Scientist: What is the starting design, and how does it sit on the target?

Colleague: It is a 74-residue minibinder against a VWA-containing CoxE family protein from Nitrospirota, possibly just one domain of it. All structures and binding changes here are computed, with none confirmed by measurement.

Scientist: Here is the target sequence: MAPIVPDQTDLESQLGTLLRSGRTAGFSSERFDQCLRLIAQIPSPASQKAWFDLFYEQWTEFARTSDCLQGPLKESFESRLARLRAQIDQQQGRE

And the starting binder: MSVVEEIIRLARAGRLDREAARRLIERFERELEELGEEEADRYFYLYYLLVYFFKNGLNREAIRELLRIAEALA

Colleague: The binder's third helix lays Tyr45, Tyr48, Leu49, Tyr52 and Phe53 over a mostly helical target surface around Ala50 and Trp51. Its Glu37 and Asp41 form salt bridges with target Arg20. From the fourth helix, Glu65 hydrogen-bonds to target Gln8, Ser44 and Ser47, while Arg68 pairs with target Glu12.

Scientist: In the first round, which way does L49F move binding?

Colleague: Upward, in the prediction, so it becomes the parent, the design that further substitutions build on. Leucine touches only target Trp51, whereas phenylalanine also reaches Ser47 and Ala50, and binder Tyr45 picks up target Leu54. The broader ring probably fills this largely nonpolar patch better.

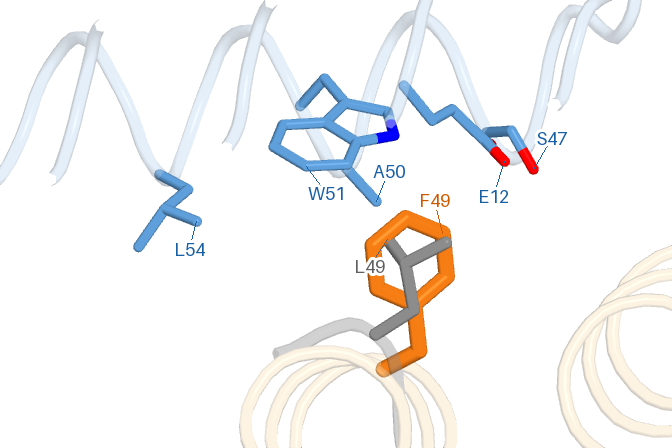
L49F near target Ser47, Ala50 and Trp51, with the old side chain gray, the new one orange and target residues blue. Here and below, any dashes link polar atoms that lie close in one sampled model; a bond that most other predictions lack is treated as absent in the text.

Scientist: What is the expected outcome of Y48R?

Colleague: Probably diminished binding, so the parent stays. Tyrosine rests against target Ala50 and Leu54 and hydrogen-bonds to their backbone; arginine keeps only the Leu54 packing. Nearby contacts reshuffle, but in this pose the new charge finds no partner, which may leave the lost bonds uncompensated.

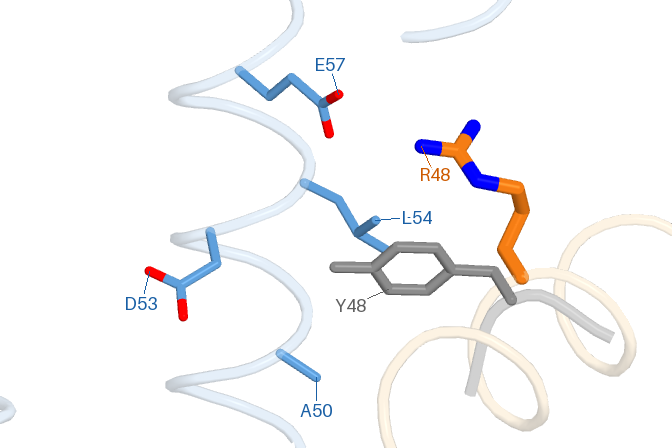
Y48R with target Ala50, Asp53, Leu54 and Glu57.

Scientist: What's the likely effect of L32I+A40G?

Colleague: Likely no real change in predicted binding, and neither is kept. These binder positions make no lasting contact with the target before or after.

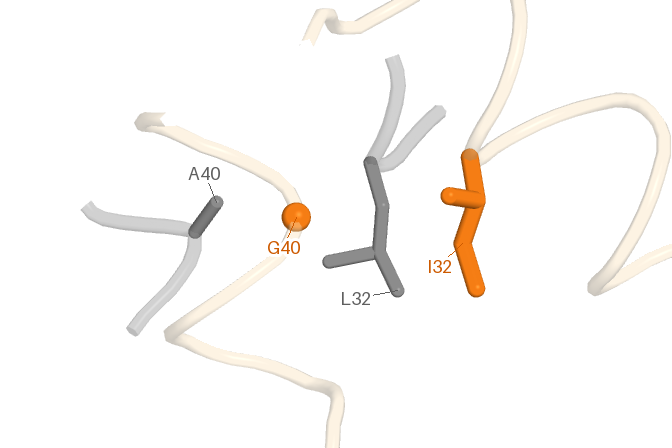
L32I+A40G, with no target residue near enough to draw.

Scientist: Suppose someone swapped in F49Y+E65R+R68H. Would that be an upgrade?

Colleague: No, a large predicted downgrade, and the parent stands. No reliable bound arrangement emerges, so I can only describe what is at risk: Phe49's nonpolar packing, Glu65's hydrogen bonds to target Gln8 and Ser47, and Arg68's salt bridge to target Glu12. Any of the substitutions could be responsible.

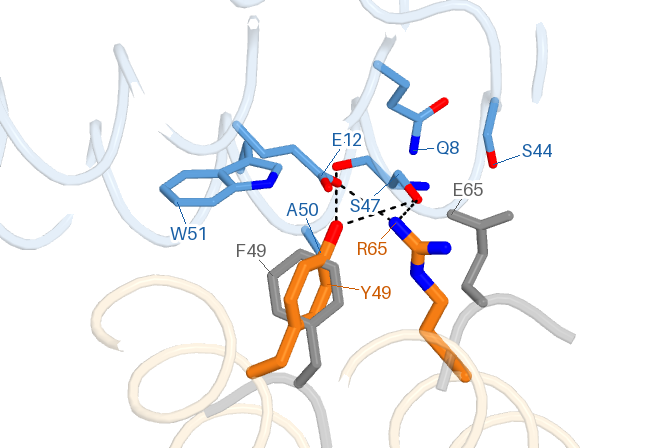
F49Y and E65R near target Gln8, Ser47, Ala50 and Trp51.

Scientist: Which direction does D41E+E61R+E65V take?

Colleague: Sharply downward in the prediction, with no dependable pose, so it is dropped. In the parent, Asp41 pairs with target Arg20, and Glu61 hydrogen-bonds to target Ser44 and the Ala46 backbone. Reversing that glutamate's charge could disrupt its bonds, and valine cannot supply Glu65's, though the effects are inseparable.

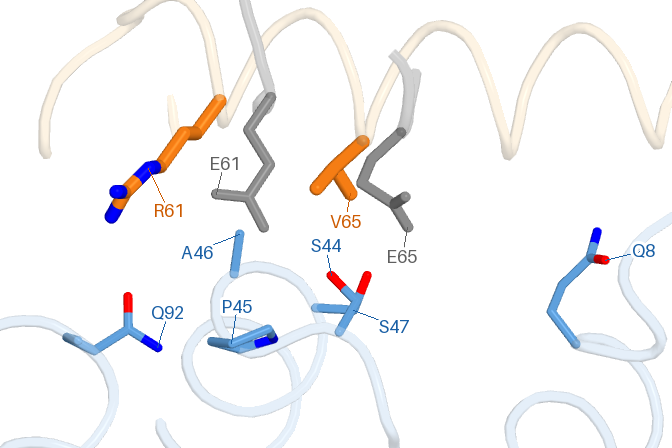
E65V and E61R near target Gln8, Ser44, Ala46 and Ser47.

Scientist: What should we expect from Y48L+F53V+R68M?

Colleague: Probably much weaker binding, and we keep the parent. The variant has no convincing placement. It removes the binder rings covering target Ala46, Ala50 and Leu54, along with the charge facing target Glu12, so both packing and pairing may suffer.

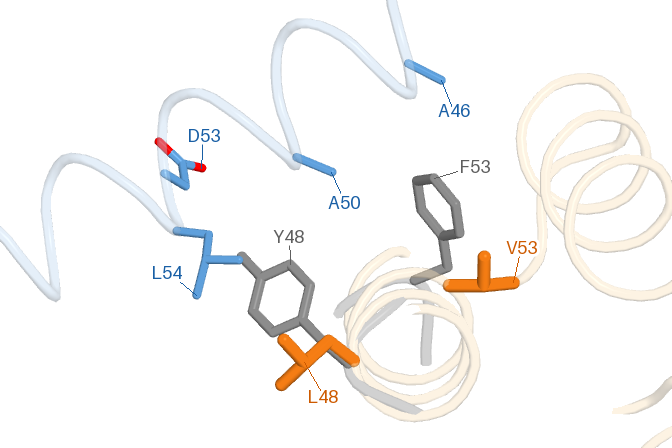
Y48L and F53V laid onto the earlier design's pose, near target Ala46, Ala50 and Leu54.

Scientist: And the likely effect of V4A+Y45F+F49R?

Colleague: A large predicted loss, without a trustworthy complex, so nothing carries forward. Binder Val4 lies off the interface, while Tyr45 touches target Gly16, Trp51 and Leu54. Putting a charge into Phe49's nonpolar seat is my suspect, but it isn't tested alone.

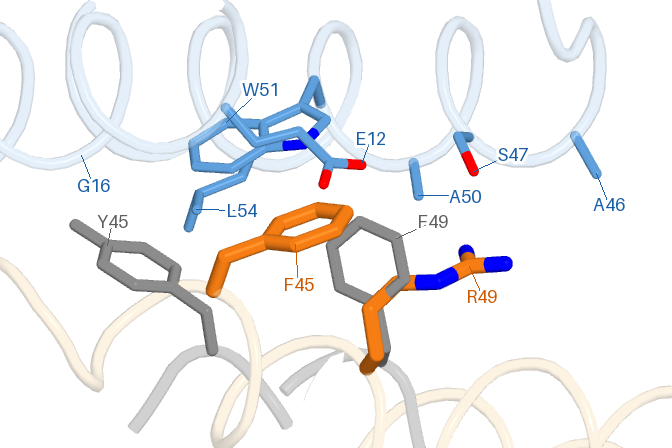
Y45F and F49R near target Gly16, Ala50, Trp51 and Leu54.

Scientist: Would F49D+E61I+R68N be an upgrade?

Colleague: No, a steep computed downgrade, also discarded. The binder's placement is uncertain. Aspartate would be costly to bury against target Trp51, isoleucine lacks Glu61's hydrogen-bonding group, and asparagine cannot form Arg68's salt bridge. All may contribute.

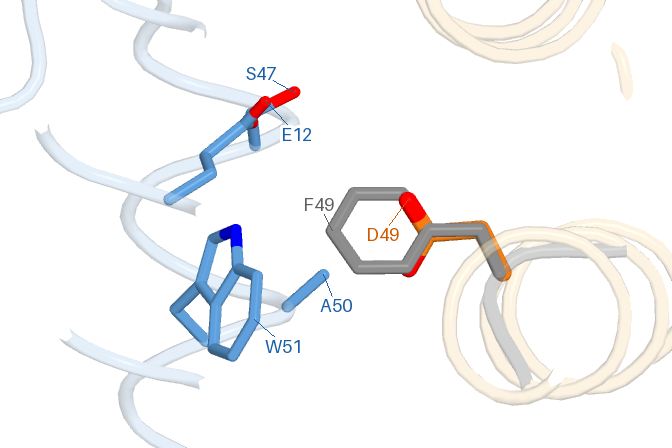
F49D laid onto the earlier design's pose, near target Ser47, Ala50 and Trp51.

Scientist: Which way does R68Y alone send binding?

Colleague: Far downward, as modelled, leaving the parent unchanged. This substitution is enough to leave the pose unresolved. Arginine lies against target Gln8, hydrogen-bonds to Thr9 and pairs with Glu12. That suggests a need for its long, positive side chain, which fits the earlier variants carrying histidine, methionine or asparagine here.

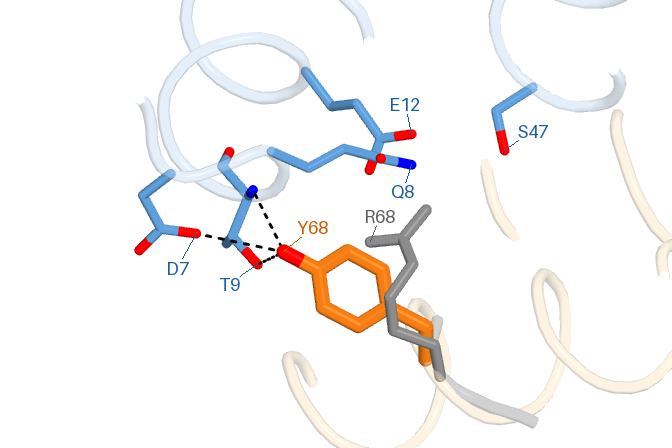
R68Y with target Gln8, Thr9 and Glu12.

Scientist: What outcome is expected for Y52G?

Colleague: Probably greatly diminished binding, so the tyrosine stays. It packs against target Lys49, Ala50 and Asp53 and hydrogen-bonds to that aspartate. Glycine offers none of this and may loosen the helix too, which could explain why no credible pose remains.

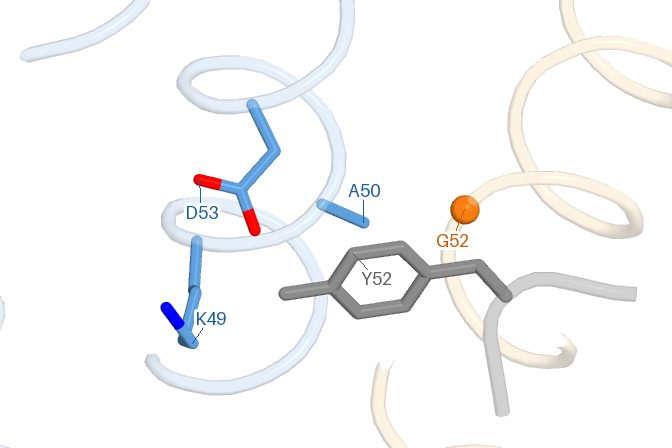
Y52G with target Lys49, Ala50 and Asp53.

Scientist: What is D41N+Y45P+K55R likely to do?

Colleague: Likely a gain in predicted binding, and this is the new parent. The pose shifts. Binder Arg55 forms a salt bridge with target Glu57, where lysine had no steady partner. Asn41 only grazes target Arg20, and Pro45 keeps just Trp51 of the tyrosine's contacts. Binder Phe44 now meets target Arg20, Phe49 gains Leu54, and Tyr48 trades Ala50 for Trp51, while Phe53 eases off Ala46. Proline often distorts helices and might encourage this reseating, but the credit belongs to the set.

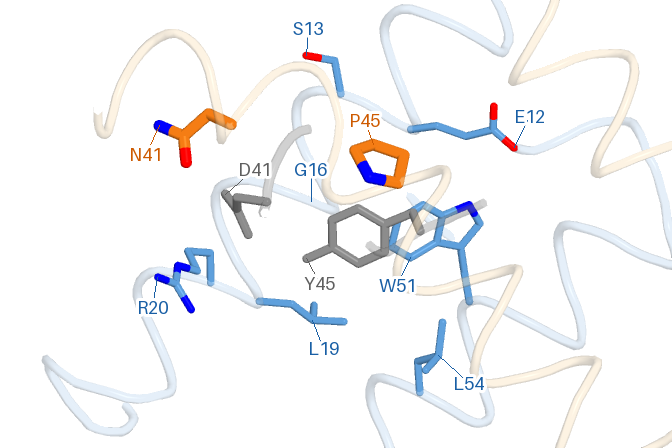
Y45P and D41N near target Gly16, Arg20, Trp51 and Leu54.

Scientist: Suppose we put Y48R+F53Y into that parent. An upgrade?

Colleague: Yes, a predicted upgrade, and both are kept. Arg48 gives up the tyrosine's contact with target Trp51 but lies along Leu54 and forms a salt bridge with Glu57. Binder residue 53 only skims the target with either ring. Binder Glu37 and Ala40 engage target Arg20, and Asn41 meets Thr17, although Phe49 loses target Ser47 and Glu65 loses Ser44. Y48R fared worse earlier, so the shifted pose plausibly brings an acidic partner within reach, though F53Y may contribute.

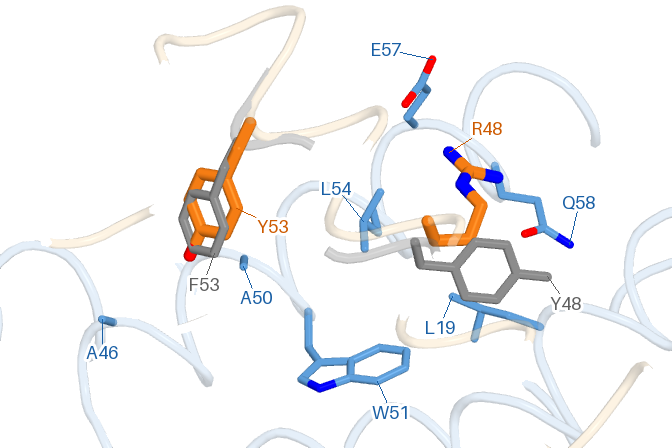
Y48R+F53Y near target Ala46, Ala50, Leu54 and Glu57.

Scientist: Which way does binding go with F49Y+Y53A+E61K?

Colleague: Steeply down in the prediction, with no settled pose, so the parent holds. Phe49 covers target Ala50, Trp51 and Leu54, where an added hydroxyl may be hard to bury. But the set also removes the binder's lightly engaged Tyr53 and reverses Glu61's charge beside target Ala46, so the cause stays open.

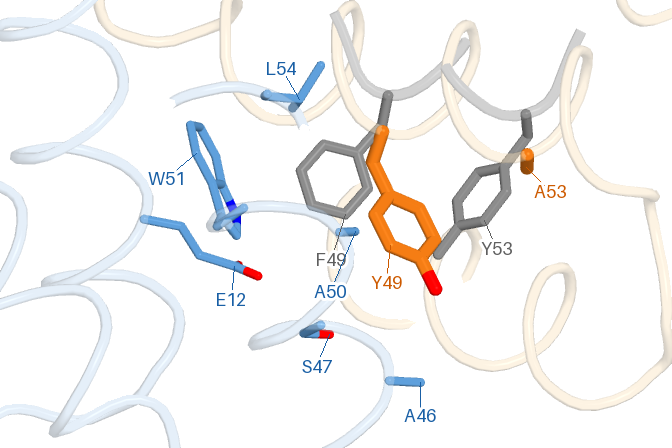
F49Y and Y53A near target Ala46, Ala50, Trp51 and Leu54.

Scientist: What is the expectation for A40L+Y52K+R55H?

Colleague: Probably far weaker binding, and it is set aside. No reliable complex is predicted. Leucine might crowd target Arg20, which alanine now touches. Lysine lacks Tyr52's ring over target Ala50, Asp53 and Leu54, and the shorter, mostly neutral histidine is unlikely to replace Arg55's salt bridge.

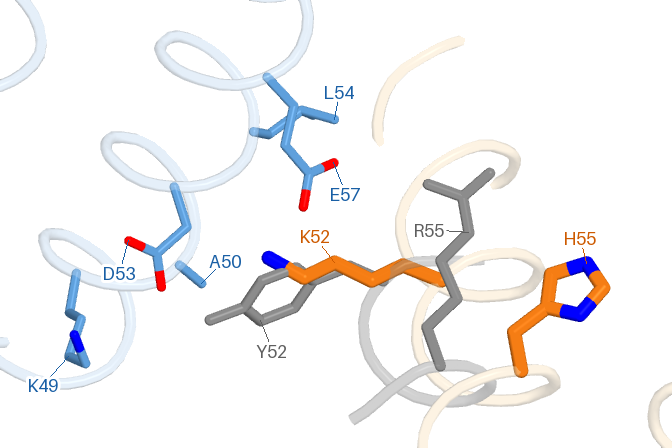
Y52K and R55H near target Ala50, Asp53, Leu54 and Glu57.

Scientist: What's the likely effect of N41D+I63L?

Colleague: Likely a loss in predicted binding, so we stay with the parent. Aspartate keeps asparagine's contact with target Thr17 and turns its hydrogen bond with Arg20 into a salt bridge. Binder residue 63 stays off the interface. These contacts don't explain the loss, and either substitution could cause it.

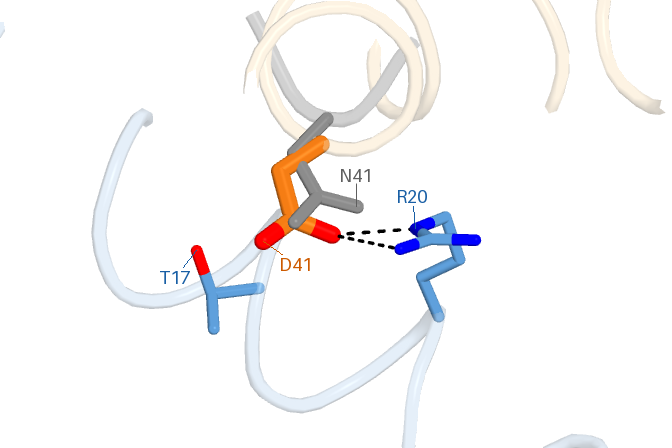
N41D with target Thr17 and Arg20.

Scientist: Would swapping in A40V+E65D be an upgrade?

Colleague: No, a major predicted downgrade, and neither is kept. The pose becomes uncertain. Glu65 rests on target Ala46 and Ser47 and hydrogen-bonds to the serine, which the shorter aspartate might not reach. Valine also adds bulk beside target Arg20 and suits helices less well than alanine.

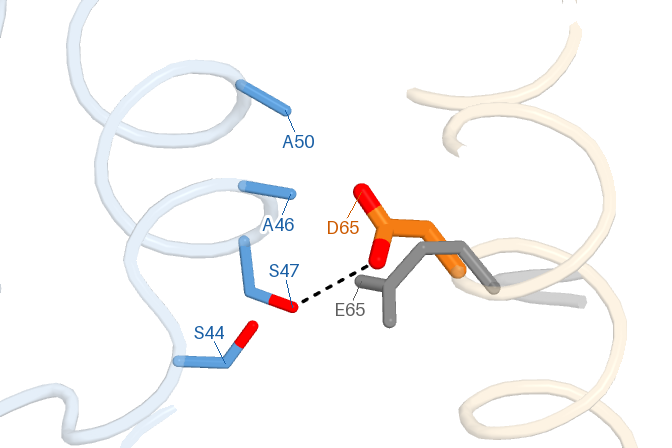
E65D near target Ser44, Ala46 and Ser47.

Scientist: In which direction does R9E+E37D+N56R move binding?

Colleague: Upward, as computed, making it the parent. Binder residue 9 has no steady target contact either way, and Asp37 preserves the glutamate's salt bridge with target Arg20. Arg56 brushes target Asp53, which asparagine did not. A positive charge near that acid might help, but the contacts change too little to explain the gain.

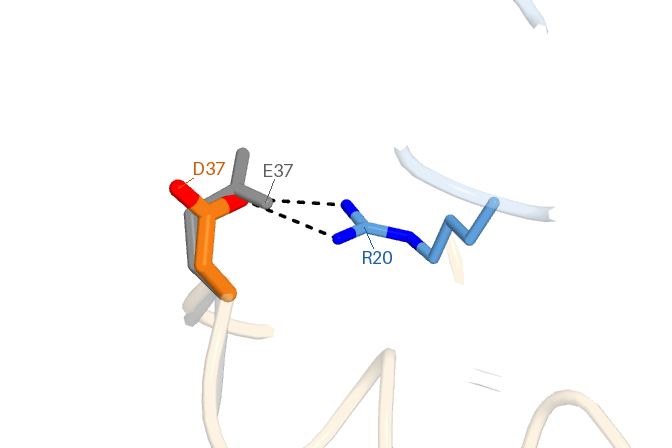
E37D with target Arg20.

Scientist: What is the expected outcome of F44W+P45S?

Colleague: Probably unchanged binding, so the parent is retained. Tryptophan keeps phenylalanine's contacts with target Gly16, Arg20 and Arg23 but loses Leu19. Serine keeps proline's contact with target Trp51 but loses Gly16. Apparently proline isn't essential, at least alongside tryptophan.

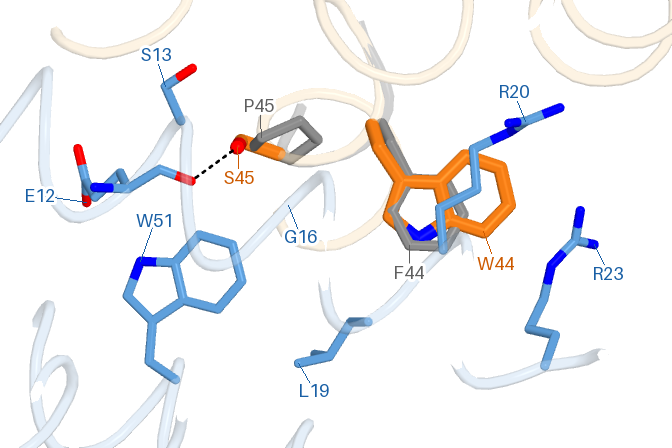
F44W+P45S near target Gly16, Leu19, Arg20, Arg23 and Trp51.

Scientist: Which design is best overall?

Colleague: The one carrying R9E+E37D+D41N+Y45P+Y48R+L49F+F53Y+K55R+N56R. It is predicted to bind far better than the start, and its modelled interface is confident.

Its sequence is: MSVVEEIIELARAGRLDREAARRLIERFERELEELGDEEANRYFPLYRFLVYYFRRGLNREAIRELLRIAEALA

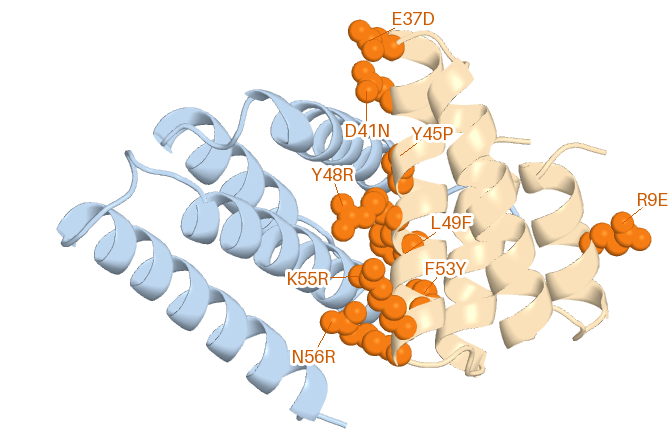
The whole final complex, with the target pale blue, the binder pale orange and side chains that differ from the start as orange spheres.

Scientist: So what does this target want from a binder?

Colleague: The predictions favor an aromatic center with matched charges around it. Binder Phe49 covers target Ala50, Trp51 and Leu54, while Tyr52 packs alongside and hydrogen-bonds to target Asp53. Substitutions made alone support those two and Arg68, which pairs with target Glu12.

The rest is less certain because it rests mostly on combined changes. Arginines at binder positions 48 and 55 suit target Glu57, provided the pose lets them reach it. Target Arg20 is met by an acid at binder position 37, a small residue at 40, asparagine at 41 and an aromatic ring at 44. Proline or serine at 45 sits against target Trp51, and the binder's glutamates at 61 and 65 cover target Ala46 and Ser47.

The predictions argue against stripping the ring from binder position 52 or the arginine from 68. More tentatively, they disfavor polar or charged groups at 49, extra bulk at 40, and replacing either of those glutamates.